Side-chain swaps in a minibinder for a Burkholderia protein-tyrosine-phosphatase

The target was a protein-tyrosine-phosphatase from Burkholderia, possibly a single domain of it, with this sequence: MTPTPLPCLLVVCEGNVCRSPLAAALLAAKLPRAQVGSAGLAPPPGRPADPLARDMARARGLDLAAHTARPVTTAMSAQADLIFVMDHAQRRVLEARHPFLRGRVFRLGEFTRVADGMPPGIDIFDPYRGTRDDFVRCAALIDLAVGSWLPRLAARWPQATASFHDSQP

The starting design was a helical minibinder of 74 residues: MEEEVKDLVKEFKRFFQLFPNPPLEDLKVQYRRLKKDFKEALKKSKDKKKVLKEYKKAAKIYLKRIEELEKQQQ

Predicted structure:
Amino acid sequence: MTPTPLPCLLVVCEGNVCRSPLAAALLAAKLPRAQVGSAGLAPPPGRPADPLARDMARARGLDLAAHTARPVTTAMSAQADLIFVMDHAQRRVLEARHPFLRGRVFRLGEFTRVADGMPPGIDIFDPYRGTRDDFVRCAALIDLAVGSWLPRLAARWPQATASFHDSQP
Amino acid sequence: MEEEVKDLVKEFKRFFQLFPNPPLEDLKVQYRRLKKDFKEALKKSKDKKKVLKEYKKAAKIYLKRIEELEKQQQ
């Protein structure tokens, strides 16, 4: 079997300060050989991750200190194998801006079940200007959503999950 | 607007290229997404016959693949 190339993944939210930096860090931690980035549909360029998003990352052993908000560009979009967004509205905006992306853009929660018996598919609400509890709930949805994607990504790019200790020559 | 309608079939092709053996549930999720996109395109279109025609093409492809997967899992 010929090995597949490693994926380039892009996580997009509105501002690139609350949701997409956390989701991208989670994906990168679980897919150490993948190229994972984040961007915003309308970011404040150069702004660091929201302090509460940094808290949510720290609780998960992740560090967003180096993150700065940036806009989605045509080049980033073209490079990505998959693009994750937070809801259907963001998908439509992104696809309208870059029609060549149709078929490569999914909600992060596209295949996520919040409970047995519920149909899969969730939007991940924007916690910006919310309470710490809002960020806790949003981060928990991001955990579930990333978790739902990992088996699918691992099946498509099995080498993306390999660590340095598990690498094969 | 017409560009949006034509992309429904393109989405199926790209999804299947990315995930050639998706779980049946995932394909059903994508079919539900197709129906949602169709309803929105229908509301915005001045050429509703064209929107319906493109939806029927995409739906046929999805449903054929769903039927194939159901047969393989039984």

The site on the target combined nonpolar residues (L82, F106, F111 and W149) with many arginines, including R91, R92, R102, R113 and R152, and the acidic E95 and E110. The binder faced it with its first two helices and their connecting loop. Every structure and binding effect described here was predicted by computation, not measured. Each variant was made from, and compared with, the best design up to that point, called the working design.

The first swap was V29M in helix 2, where the valine lay against target E110, F111 and P120. Relative to the working design, predicted binding deteriorated sharply. The methionine kept only the P120 contact, and binder R33 lost its salt bridge to target E110. The longer side chain probably did not fit a space suited to compact valine.

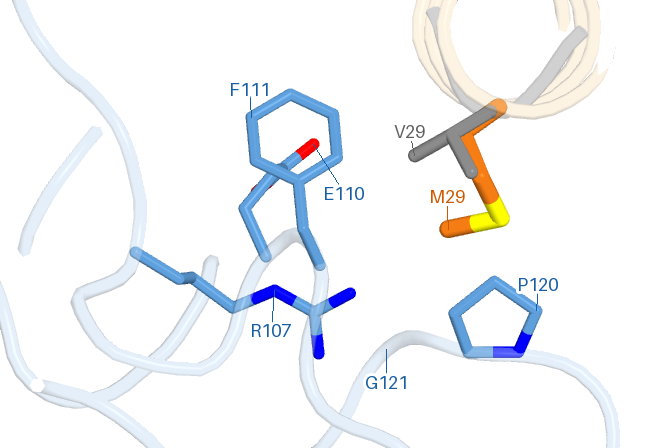
Binder swap V29M, with the old side chain in gray, the new one in orange, and target residues including E110, F111 and P120 in blue. These views use one predicted model apiece and draw its polar contacts as dashes; the text goes by what most predictions agree on, which may be fewer bonds.

R33Q, K36L and D37Y were made together in helix 2. Binder R33 had bridged to target E95 and E110, rested against R91 and hydrogen-bonded to the V105 backbone, while K36 touched target H88 and D37 paired with target R91. The combination appeared highly detrimental to predicted binding. The variant could not be placed reliably on the target. Removing so much charge pairing was a plausible cause, though no single swap could be blamed.

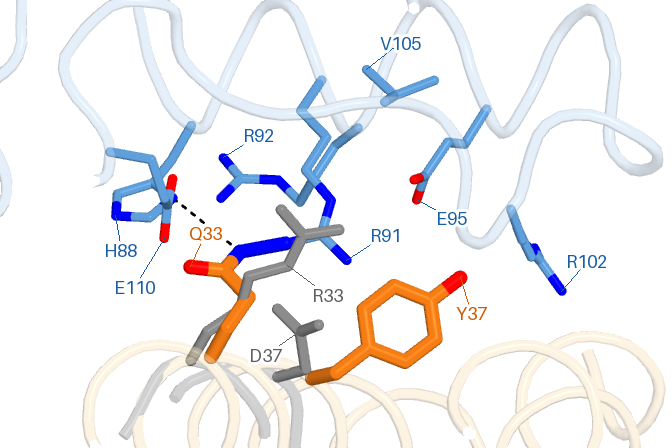
Binder swaps R33Q and D37Y, with target H88, R91, E95, V105 and E110.

D7V and D26F replaced aspartates that formed salt bridges with target R102 and R152, respectively; binder D26 also touched target F111. Against the working design, the pair was predicted to make a much poorer binder. No dependable bound arrangement emerged. Nonpolar side chains cannot offset an arginine's charge, so each helix may have lost an anchor.

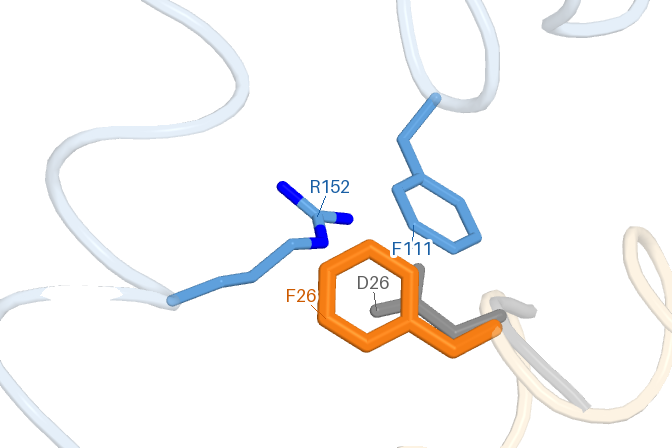
Binder swap D26F, overlaid on the earlier design's pose, with target F111 and R152.

The next variant combined E4Q and D37E. Binder E4 had only grazed target R102, and D37 had formed a salt bridge with target R91. Computed binding weakened relative to the working design. Q4 made no lasting contact, E37 kept the bridge, and binder R32 gained a hydrogen bond to the backbone of target P120. These contacts did not explain the decline.

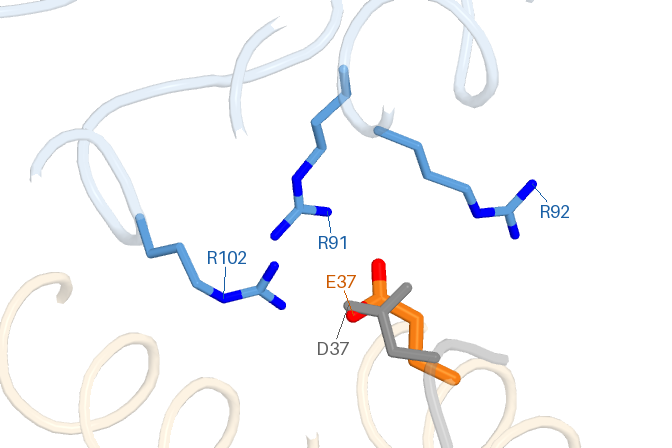
Binder swap D37E, with target R91, R92 and R102.

E11N was paired with S45A. In helix 1, E11 had bridged to target R91 and touched R102 and G103, while sitting near the like charge of target E95; binder S45 lay in a loop without steady target contact. The swaps appeared detrimental to modelled binding. N11 stayed against target R102 and G103 and hydrogen-bonded to the G103 backbone, while A45 remained unengaged. The R91 bridge disappeared, as did that between binder R33 and target E95, but their part in the result was uncertain.

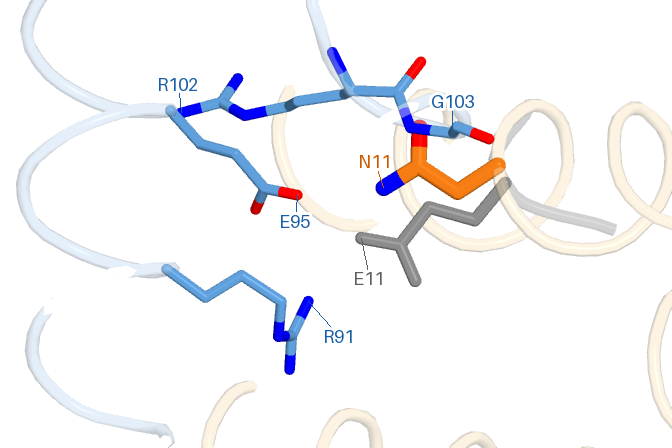
Binder swap E11N, with target R91, E95, R102 and G103.

Q30M changed a helix 2 glutamine that rested on target F106. Against the working design, it was predicted to make a better binder, and it was carried forward. The methionine reached both F106 and F111 of the target. A flexible, nonpolar side chain probably suited these aromatic rings better than an amide, which is costly to bury without hydrogen-bond partners.

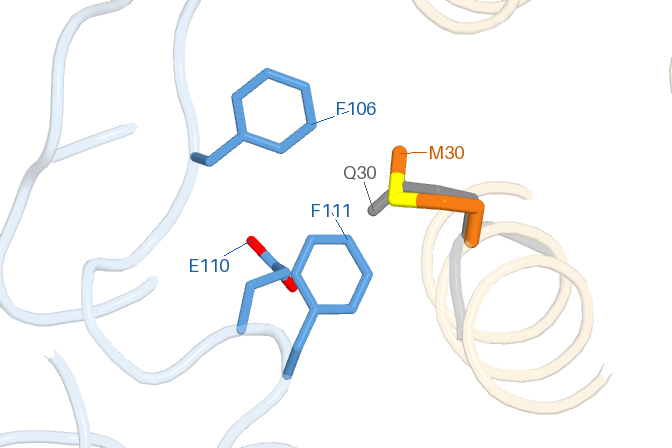
Binder swap Q30M, with target F106, E110 and F111.

R14K, F15M and R33P followed. Binder R14 had touched target G103 near R104, F15 had lain on target F106, and R33 had engaged target R91, E110 and the V105 backbone. Predicted binding fell far below that of the working design. K14 and P33 made only glancing contacts, while M15 touched target G103 and F106. Binder L18 traded target L82 for W157, and E25 lost contact with target P120. Proline removed the polar bonds at position 33 and may have distorted helix 2, but its effect was not isolated.

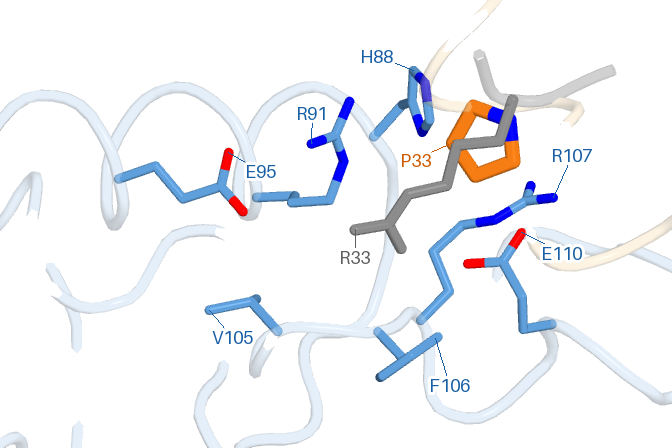
Binder swap R33P, with target H88, R91, V105 and E110.

E11N was then combined with F12Y. Binder E11 had been paired with target R91, touching G103 and close to E95, whereas binder F12 had no stable contact. The swaps appeared beneficial to predicted binding, and both entered the working design. N11 touched target R102, and Y12 stayed unengaged. Binder E4 gained a salt bridge to target R92 and contact with R102, and F15 reached target F111. Since E11N had fared worse alongside S45A, its value seemed to depend on context, perhaps on a small resettling of helix 1 with Y12 or M30 present.

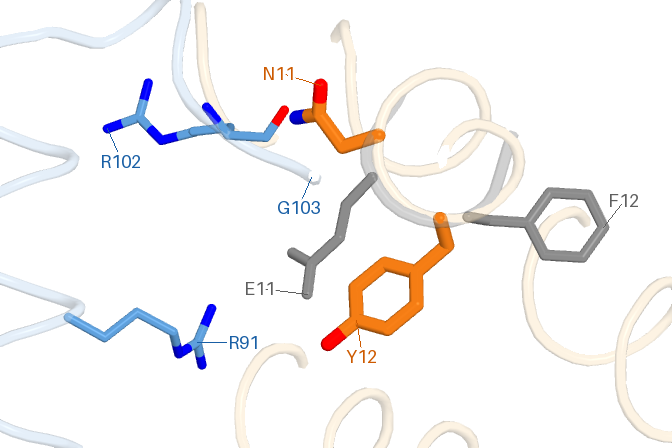
Binder swaps E11N and F12Y, with target R91, R102 and G103.

F19Q and D37F altered the connecting loop and helix 2. Binder F19 had nestled among target L82, W149, R152 and R156, and D37 had bridged to target R91. The result was expected to be a far poorer binder than the working design. Its placement was too uncertain to assign contacts. The loss of aromatic packing, of the salt bridge, or of both could have been responsible.

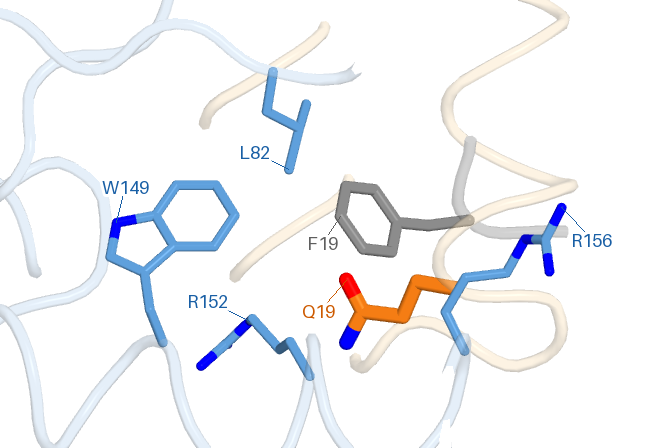
Binder swap F19Q, with target L82, W149, R152 and R156.

F19P removed the same ring from beside target W149, and the accompanying E40Y replaced a glutamate paired with target R92. Modelled binding deteriorated greatly. The binder shifted, leaving P19 just brushing target R152 and A155, and Y40 brushing target R102. Binder L8 and N11 gained contacts around target R102, but E4 lost its bridge to target R92, and R14 its hydrogen bonds to the target backbone at F100 and R102. The replaced residues, singly or together, had probably helped hold the binder in position.

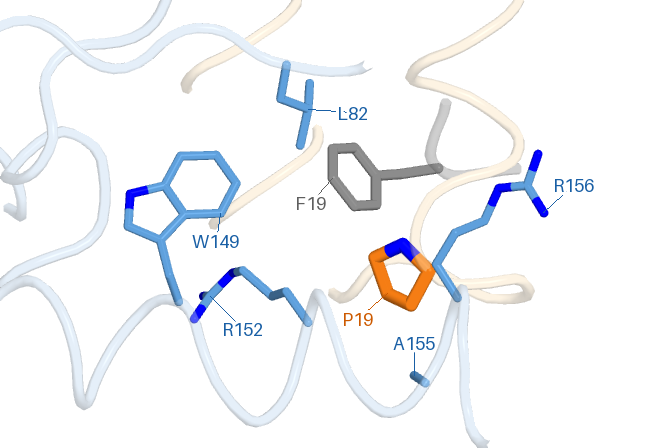
Binder swap F19P, with target L82, W149, R152, A155 and R156.

E4I and E25D came next. Binder E4 had bridged to target R92 and touched R102, while E25 had bridged to target R113 and touched P120. The pair appeared largely inconsequential for predicted binding and was not kept. I4 retained only the R102 contact, and D25 only the R113 bridge. This suggested that the lost interactions were dispensable, unless the swaps offset each other.

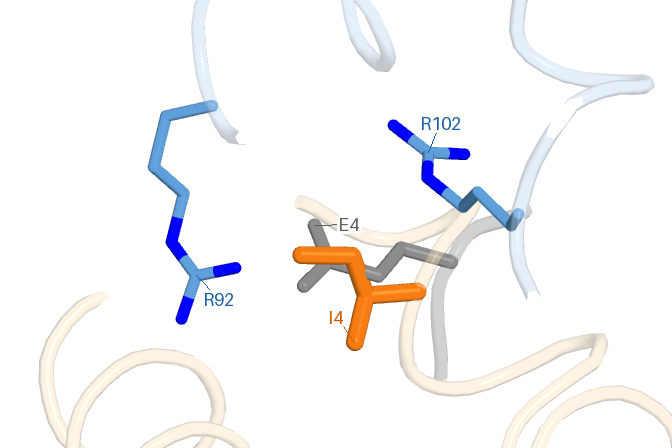
Binder swap E4I, with target R92 and R102.

Another variant combined K10I, E25D and V51L. Of the old residues, only E25 had steadily engaged the target, at R113 and P120. Against the working design, the set was predicted to make a better binder, and all three swaps were adopted. I10 lay against target R102, D25 kept the R113 bridge, and L51 in helix 3 made no lasting contact. Binder E3 gained a bridge to target R102, and D7 settled against that arginine, near target E95. Meanwhile, binder E4 lost its contacts and F15 left target F111. Isoleucine packing along the arginine's hydrocarbon stem may have helped, but the gain belonged to the set.

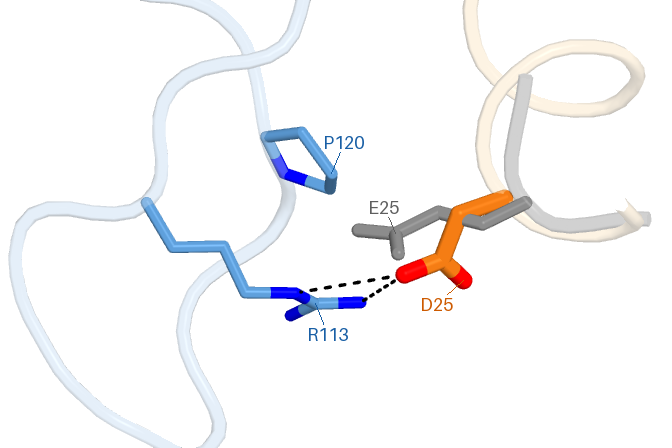
Binder swap E25D, with target R113 and P120.

N11S was tried with E40V. Binder N11 had hydrogen-bonded to target R91 and the G103 backbone while touching R102; E40 had hydrogen-bonded to target H88 and bridged to R92. Relative to the working design, computed binding declined. S11 kept only the R102 contact, V40 scarcely reached target R92, and binder E3 and I10 lost hold of target R102. Serine was probably too short to replace the amide's bonds, and valine offered no polar group.

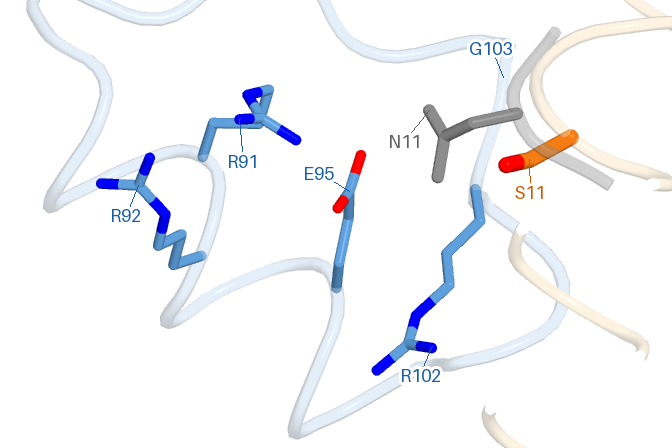
Binder swap N11S, with target R91, R102 and G103.

R14S and D26H changed helices 1 and 2. Binder R14 had touched target G103 and hydrogen-bonded to the backbone of F100 and R102, and D26 had touched target F111 and paired with R152. The swaps appeared harmful to predicted binding. S14 retained only the G103 contact, and H26 kept the packing without the salt bridge. Binder F19 and P23 gained contact with target R152, while N11 left target R102. The added packing evidently did not make up for the lost polar bonds.

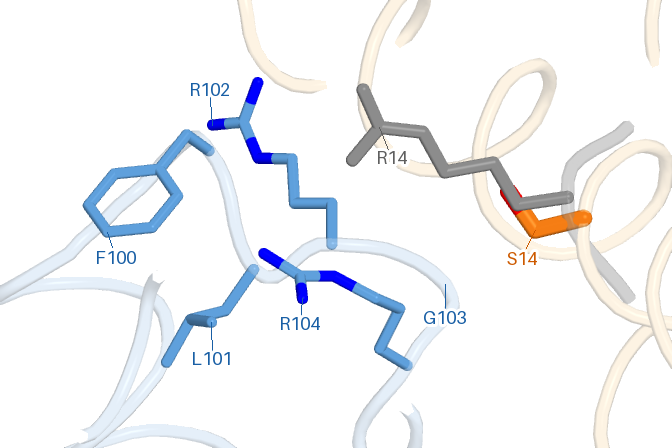
Binder swap R14S, with target F100, R102, G103 and R104.

N11Q, M30R and R32Y were made together. Binder N11 had engaged target R91, R102 and G103, M30 had covered target F106 and F111, and R32 had hydrogen-bonded to the backbone of target P120. The variant was predicted to be a poorer binder than the working design. Q11 kept its packing but lost its hydrogen bonds, R30 stayed on the rings and bridged to target E110, and Y32 rested on target P119 and P120 without the backbone bond. Binder F15, F19 and R33 gained contacts, while E3 lost its bridge to target R102. The missing bonds, or a charge placed on the nonpolar patch, may have outweighed the gains.

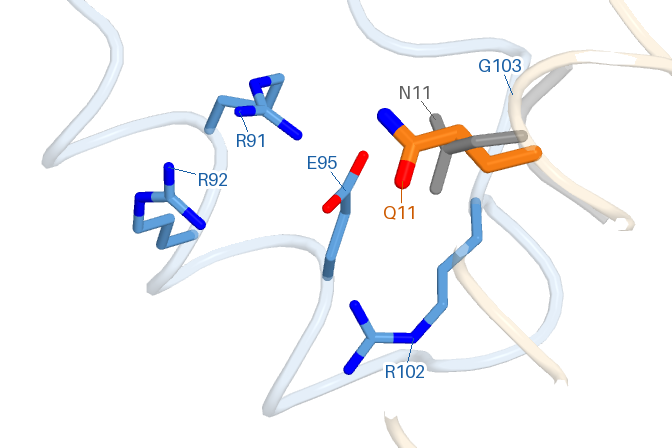
Binder swap N11Q, with target R91, R102 and G103.

The best design overall carried K10I, E11N, F12Y, E25D, Q30M and V51L. It was predicted to bind far better than the starting design, and its interface was modelled with confidence.

Its sequence was: MEEEVKDLVINYKRFFQLFPNPPLDDLKVMYRRLKKDFKEALKKSKDKKKLLKEYKKAAKIYLKRIEELEKQQQ

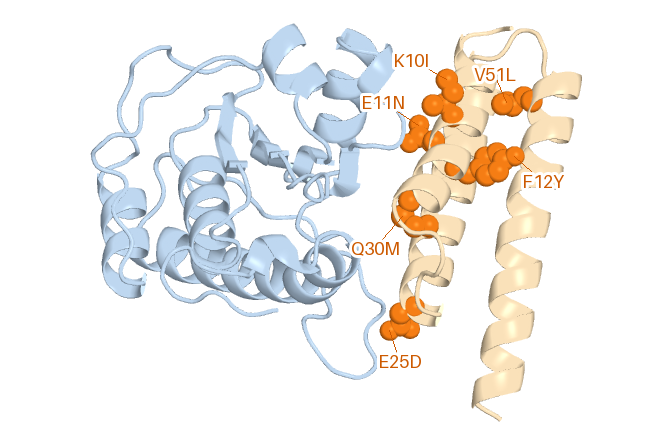
The whole final complex, with the target in pale blue, the binder in pale orange and the side chains that differ from the start as orange spheres.

Overall, the predictions favored a nonpolar center flanked by acidic side chains. The clearest evidence came from single swaps: methionine outperformed glutamine at binder position 30, over target F106 and F111, and compact valine outperformed methionine at position 29. Binder F15, L18 and F19 completed the center against target F106, L82 and W149. Around it, binder E3 and D7 paired with target R102, D25 with target R113, D26 with target R152, and D37 and E40 with the target's R91 and R92 region. The favored design also had arginines at positions 14 and 33 reaching the target backbone, an isoleucine at 10 beside target R102, and an asparagine at 11 whose value seemed to depend on context. These preferences rested on combined swaps and were less certain.

The predictions disfavored variants that removed the ring at binder position 19, replaced R14 or R33, put proline at 19 or 33, or exchanged the acids at 7, 26, 37 or 40 for nonpolar or aromatic residues. Positions 4 and 25 appeared more tolerant, accepting isoleucine and a shorter acid, respectively.